Q: The target is bacterial cysteine dioxygenase.

Target sequence: MAYTLDEFAADCRNALTEFPGPPGREKVRRLLERALGDDAFVAAHLGPEAVAPRKLLYQDPDLGFCIVAHVYKGPRSSQPHDHGPSWAIYGQVKGVTEMTDWRLVEPPKGDRPGKVERVRTYDLEPGQAKVYNEGDLHSPMRESETRLIRIEGQNLAKIDRDKFEPL

Starting minibinder: YEEKFREFAKELSTKELKKLLQAVQDAQVLNAQGKGGAKDPPEMKRLLKIQKRVLEEELAKRQ

This is the structural model for those sequences.
Amino acid sequence: MAYTLDEFAADCRNALTEFPGPPGREKVRRLLERALGDDAFVAAHLGPEAVAPRKLLYQDPDLGFCIVAHVYKGPRSSQPHDHGPSWAIYGQVKGVTEMTDWRLVEPPKGDRPGKVERVRTYDLEPGQAKVYNEGDLHSPMRESETRLIRIEGQNLAKIDRDKFEPL
Amino acid sequence: YEEKFREFAKELSTKELKKLLQAVQDAQVLNAQGKGGAKDPPEMKRLLKIQKRVLEEELAKRQ
Repeated sequence: MAYTLDEFAADCRNALTEFPGPPGREKVRRLLERALGDDAFVAAHLGPEAVAPRKLLYQDPDLGFCIVAHVYKGPRSSQPHDHGPSWAIYGQVKGVTEMTDWRLVEPPKGDRPGKVERVRTYDLEPGQAKVYNEGDLHSPMRESETRLIRIEGQNLAKIDRDKFEPL
Repeated sequence: YEEKFREFAKELSTKELKKLLQAVQDAQVLNAQGKGGAKDPPEMKRLLKIQKRVLEEELAKRQ
């Protein structure tokens, strides 16, 4: 029996309602890994016909969380960042993302970027999902094609974000 | 509520428990600062306290 997007979204909603805060997000992470391991789910939403760098698959009308598909055909990396007032969960479908976690050393001030230092670097491989709570600084590095699902706590993509740079 | 959360915590590895405990503690700080996003910060404070205690108890069982 395939795990459908509608079932996954309902399960996410239930998990986030049942255990507010980080524990509910951990439940969603586990649900996402289940979906990533379901061949039908992956084929339907991140198969060969998926080409968009960002496609909104679901937005919860009450809680506001979003399920988003990303297809990156070539190398793609980002500077250290967080998601502002939001949290996010990254689920790897294809390829490998090299993720670095950072620690804030000096907070941002006006136009001055925050200063961060490296804590750890690890791979996010197909079938794996990771939670980034509010303020968790991270940077993805992708050397080739990757496909992933992101779950975002807020759907407001027009949020000005603080800037961070390595020491 | 506590019993449901404890059943969930029992499913987690020791590594997952340690990581989640830290995340709950961070959320307590944000909630106390009014930055946690909760519609009812006092209720969130109570829930986070239960979460922290249950996670600490489960970690203690695993040494």

A: Every structure and binding effect discussed here is computed, not measured.

Q: What do K4G in the binder's first helix and L20A in its second do?

A: They give a far poorer predicted binder, with no reliable pose. In the parent sequence, K4 forms a salt bridge with target E18 and touches target F19, while L20 covers target P22 and P23. Both substitutions remove contact surface, and glycine may also weaken the helix.

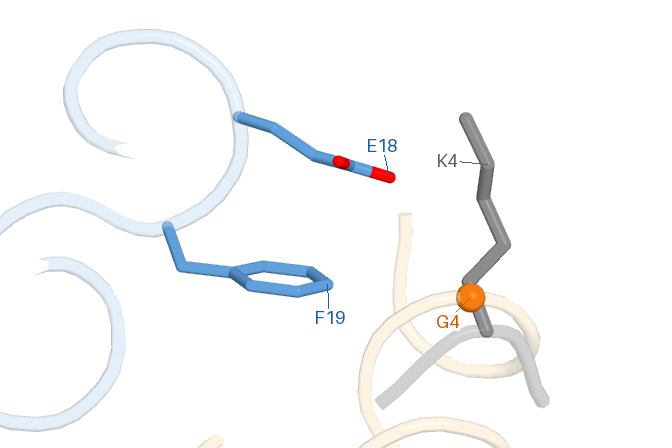
K4G near target E18 and F19, with the old side chain gray, the new orange and target residues blue. In every panel, a dashed line is a polar contact in that particular model; the text goes by what most predictions agree on, which may be fewer bonds.

Q: What about F5R, in helix 1, with L20W?

A: This candidate is also a far poorer predicted binder, and its placement is uncertain. F5 normally lies against target F19 and P23. Arginine probably suits that nonpolar patch badly, and tryptophan may crowd the prolines.

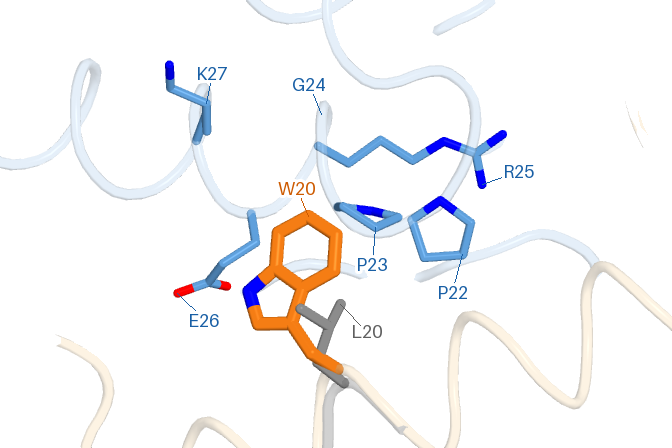
L20W laid onto the parent's pose, beside target P22 through K27.

Q: And K4Y with L20Y?

A: Again a far poorer predicted binder, without a dependable pose. Tyrosine cannot replace the salt bridge to target E18, and its ring may not fit the space that L20 occupies.

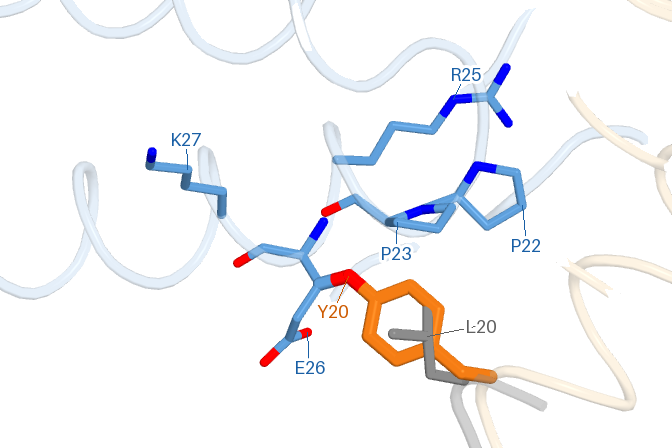
L20Y with target P22, P23 and E26.

Q: How does F8L in helix 1 fare with L12K in the following loop?

A: It is a poorer predicted binder. L8 keeps the ring's contacts with target F19 and K27 but loses target P23 and E26. K12 puts a positive charge near target R30, which leucine only grazes, so repulsion may contribute.

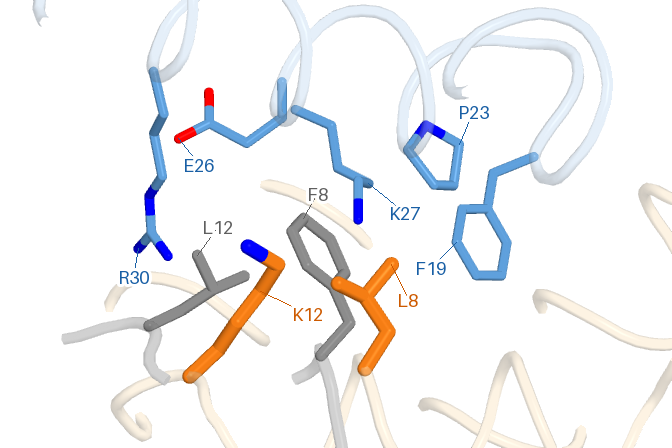
F8L and L12K among target F19, P23, E26, K27 and R30.

Q: F5L with V54L, in helix 3?

A: As a predicted binder it is about equal, so the parent sequence stays. L5 still meets target F19 and P23, suggesting that an aromatic ring is unnecessary there. Neither residue at position 54 makes lasting target contact.

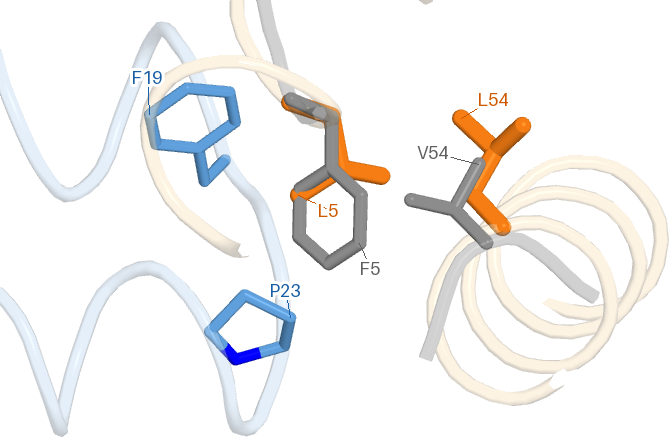
F5L and V54L, shown with target F19 and P23.

Q: What if helix 2 takes A23V and A27L?

A: That makes a poorer predicted binder. Both positions still touch target P22, and they now reach target N133 and E134, respectively. However, binder V24 shifts from target P23 to P22, so the added bulk may displace the helix.

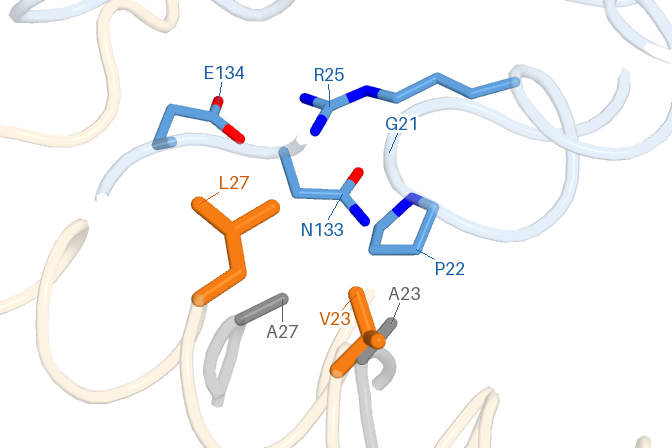
A23V and A27L beside target P22, N133 and E134.

Q: E11R in helix 1 with Q51M in helix 3?

A: This is a poorer predicted binder. M51 spreads over target F19, P20 and P23 but gives up glutamine's hydrogen bond to the target P20 backbone. E11 only brushes target R30, whereas R11 approaches the like charge of target K27. Either substitution could be responsible.

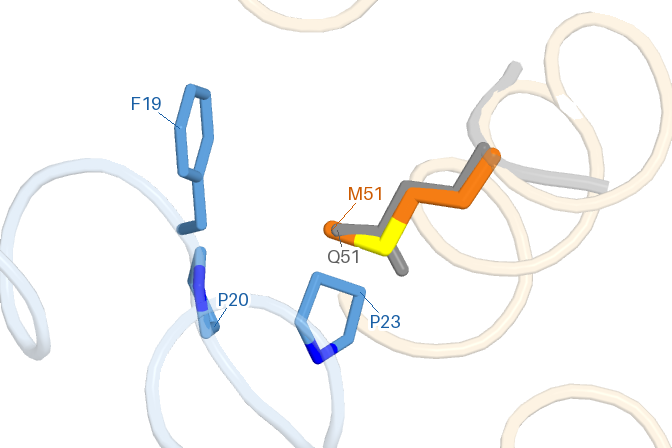
Q51M with target F19, P20 and P23.

Q: And E7A in helix 1 with Q51A?

A: The candidate is a far better predicted binder and becomes the parent sequence. Position 7 has no persistent target contact either way, and A51 loses the hydrogen bond and only skims target P23. Elsewhere, binder F8 trades target P23 for R30, and binder L12 settles against target E26 and R30. A smaller side chain may let the binder reseat, and alanine favors helices, but neither substitution can be credited alone.

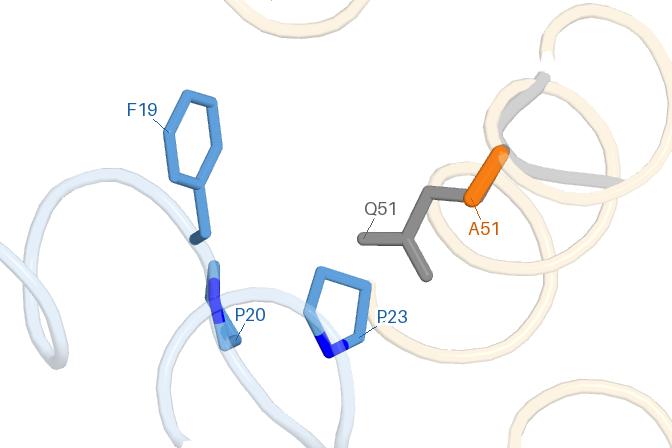
Q51A with target F19, P20 and P23.

Q: What comes of E16K and L20F, both in helix 2?

A: A far poorer predicted binder, with no trustworthy pose. In the new parent sequence, E16 forms salt bridges with target R29 and R30, which lysine would likely repel. Phenylalanine may also fit badly where L20 meets target P22, P23 and E26.

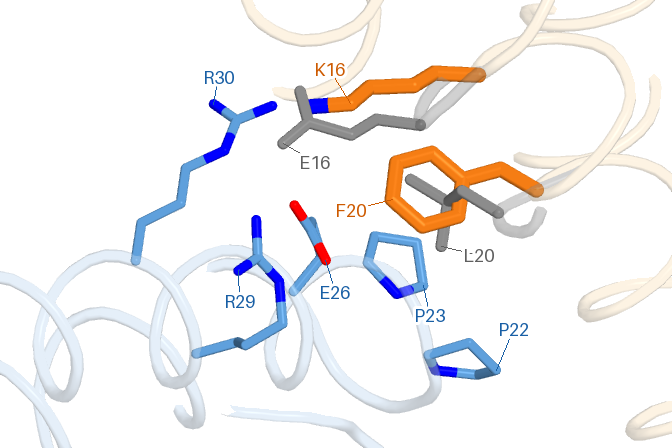
E16K and L20F near target P22, P23, E26, R29 and R30.

Q: F5Y with K39N, in the loop before helix 3?

A: Together they make a far poorer predicted binder. Y5 retains target F19 and P23. K39 hardly reaches target D62, while N39 hydrogen-bonds to the target L63 backbone, and binder L30 leaves target E134. These contacts do not clearly explain so large a drop.

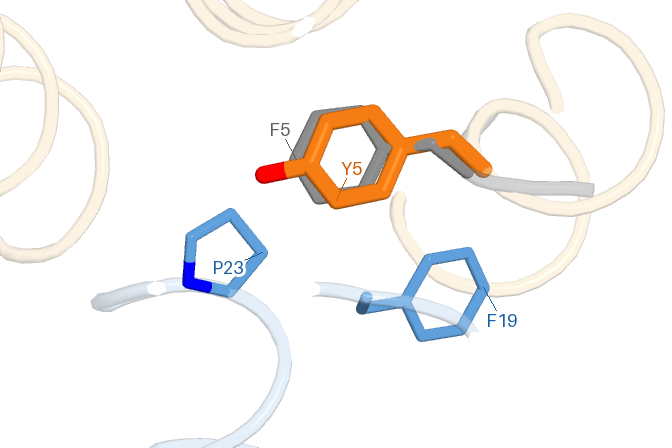
F5Y against target F19 and P23.

Q: What about F5L again, with E11D?

A: It is a comparable predicted binder and is not kept. Leucine again preserves the contacts with target F19 and P23. The shorter D11 loses the salt bridge that E11 now makes with target R30, suggesting that this bridge is dispensable.

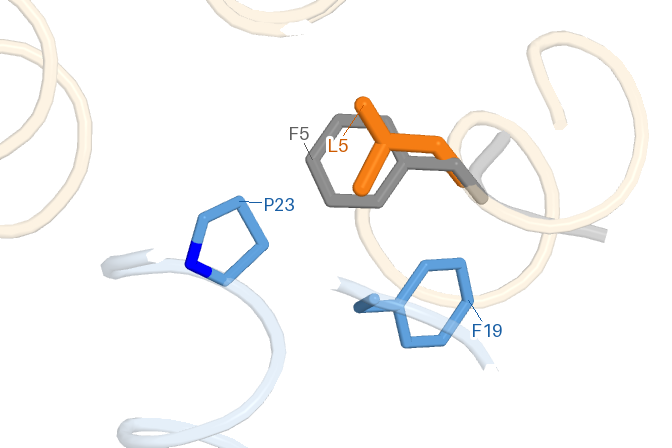
F5L against target F19 and P23.

Q: How do F8Y and L12F fare?

A: They yield a poorer predicted binder. Y8 gains hydrogen bonds to the backbone of target P23 and K27 but leaves target E26 and R30, which F12 touches as leucine does. Binder E16 loses its bridge to target R29, and binder L20 loses target E26. These losses may outweigh the new bonds.

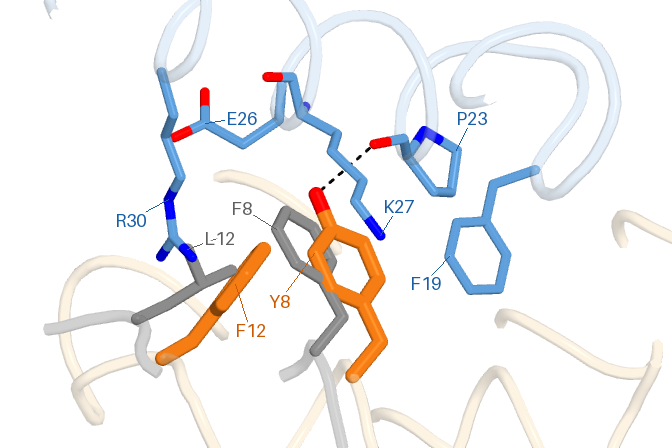
F8Y and L12F among target F19, P23, E26, K27 and R30.

Q: A23G with L47Y, in helix 3?

A: This too is a poorer predicted binder. Without alanine's methyl group, G23 scarcely reaches target P22, and it may loosen helix 2. Y47 rests on target P20 as leucine does, so its share is unclear.

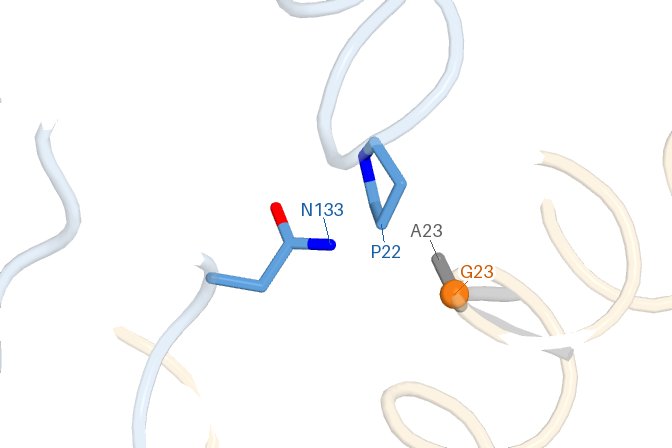
A23G beside target P22 and N133.

Q: And A23Y with M44N, in helix 3?

A: The result is a far poorer predicted binder. Position 23 stays on target P22 and position 44 on target P20, while binder L12 loses target E26. Tyrosine may be too bulky here, and polar asparagine is probably a worse partner for a proline ring.

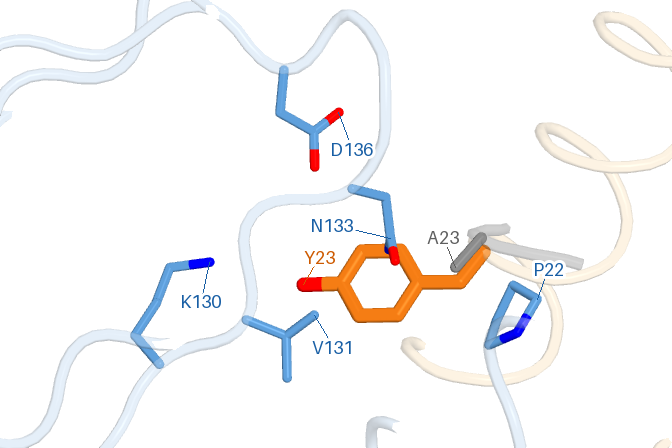
A23Y with target P22, K130, V131, N133 and D136.

Q: What does F5M do with K19T, in helix 2?

A: It gives a better predicted binder, and both substitutions join the parent sequence. Flexible, nonpolar M5 keeps target F19 and P23. K19 sits near the positive target K130, whereas T19 makes no stable target contact. Less repulsion is a plausible reason, though methionine may also help.

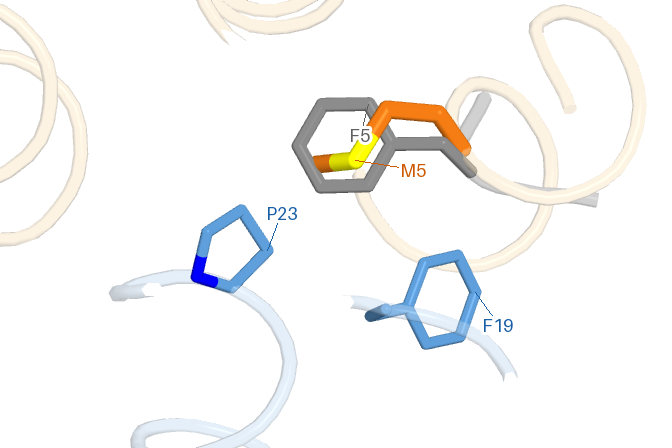
F5M against target F19 and P23.

Q: L12E with M44W?

A: That candidate is a far poorer predicted binder. E12 swaps leucine's packing for a salt bridge to target R30, but lies near the negative target E26. Binder F8 and E11 lose their hold on target R30, and binder E16 its bridge to target R29. W44 keeps methionine's contacts with target P20 and G21, though its bulk could matter.

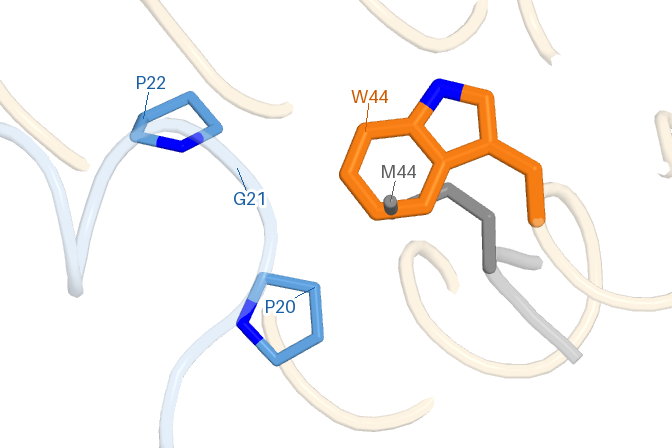
M44W beside target P20, G21 and P22.

Q: What about F8I and E16Y?

A: They also produce a far poorer predicted binder. F8 spans target F19, E26, K27 and R30, but I8 reaches only target F19. Y16 hydrogen-bonds to target R29 and leans on it, probably a weak replacement for glutamate's salt bridges.

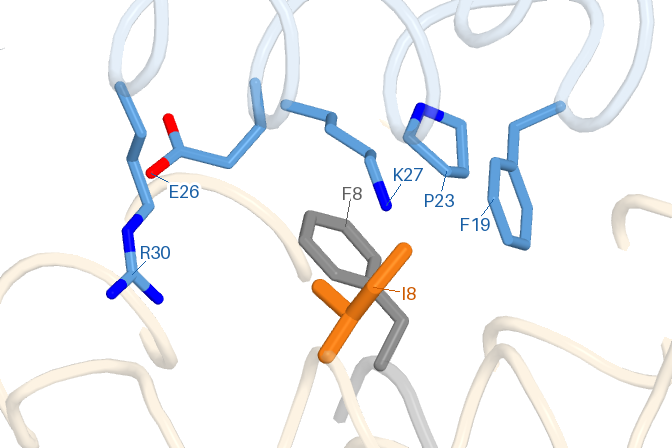
F8I among target F19, P23, E26, K27 and R30.

Q: And M5V with L20M?

A: A poorer predicted binder results. The shorter V5 holds target F19 but loses target P23. M20 keeps leucine's partners, yet binder F8 slips off target R30 and binder L12 off target E26, suggesting a less snug fit.

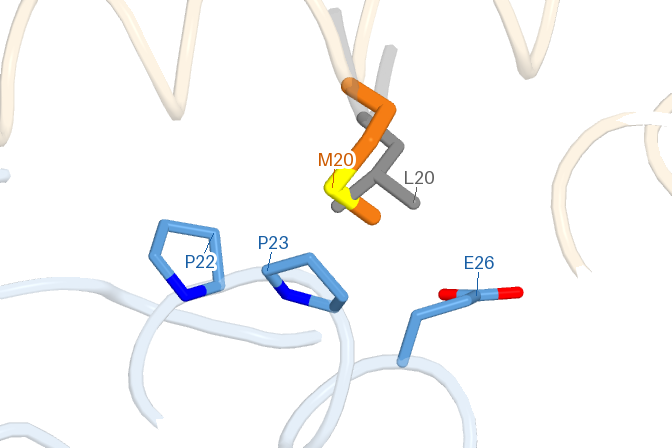
L20M with target P22, P23 and E26.

Q: How does L12R fare with L48I, in helix 3?

A: It is a far poorer predicted binder. R12 gives up packing against target E26 and brings a like charge to target R30, which loses its interactions with binder F8 and E11. Repulsion is a likely contributor. Position 48 goes from grazing target P22 to no regular contact.

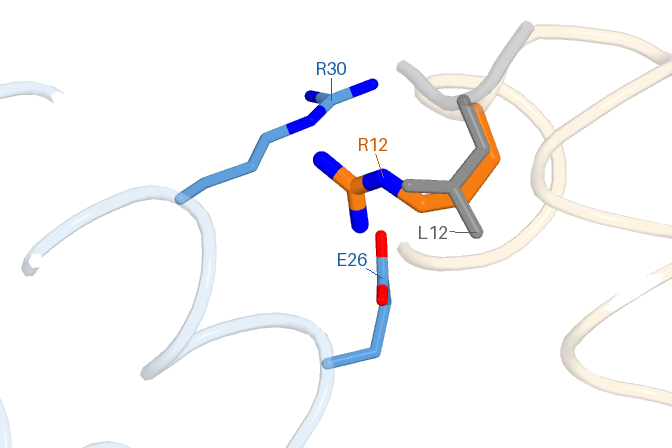
L12R near target E26 and R30.

Q: Which design is best overall?

A: The one carrying F5M, E7A, K19T and Q51A. It is a far better predicted binder than the start, with a confidently modelled interface.

Final sequence: YEEKMRAFAKELSTKELKTLLQAVQDAQVLNAQGKGGAKDPPEMKRLLKIAKRVLEEELAKRQ

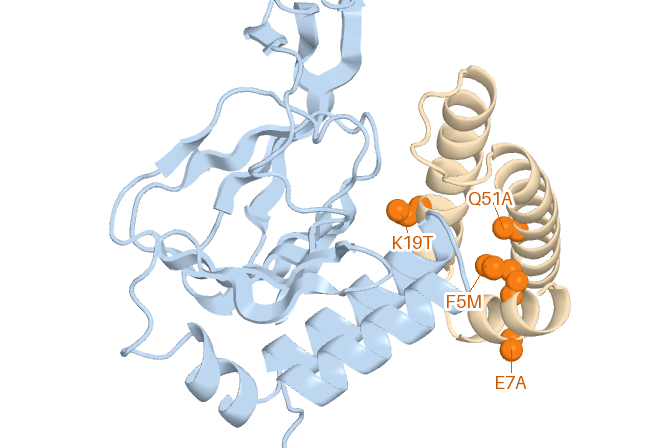
The final complex, with the target pale blue, the binder pale orange and the substituted side chains as orange spheres.

Q: What does this target want from a binder?

A: The predictions favor nonpolar cover over target F19 through P23, though paired substitutions make each position's preference an inference. On the binder, that means methionine, leucine or phenylalanine at 5, leucine at 20, small alanines at 23 and 27, and M44 and L47 over target P20. Around target E26, R29 and R30, they favor the binder's broad F8 ring, uncharged L12 and acidic E16. Alanines at 7 and 51 are favored together, as is neutral T19 alongside M5.

They disfavor aromatic residues or alanine at 20, charge at 12, glycine or added bulk at 23, and positive side chains facing the target's arginines and lysines. A new hydrogen bond or salt bridge is best avoided if it costs the surrounding packing.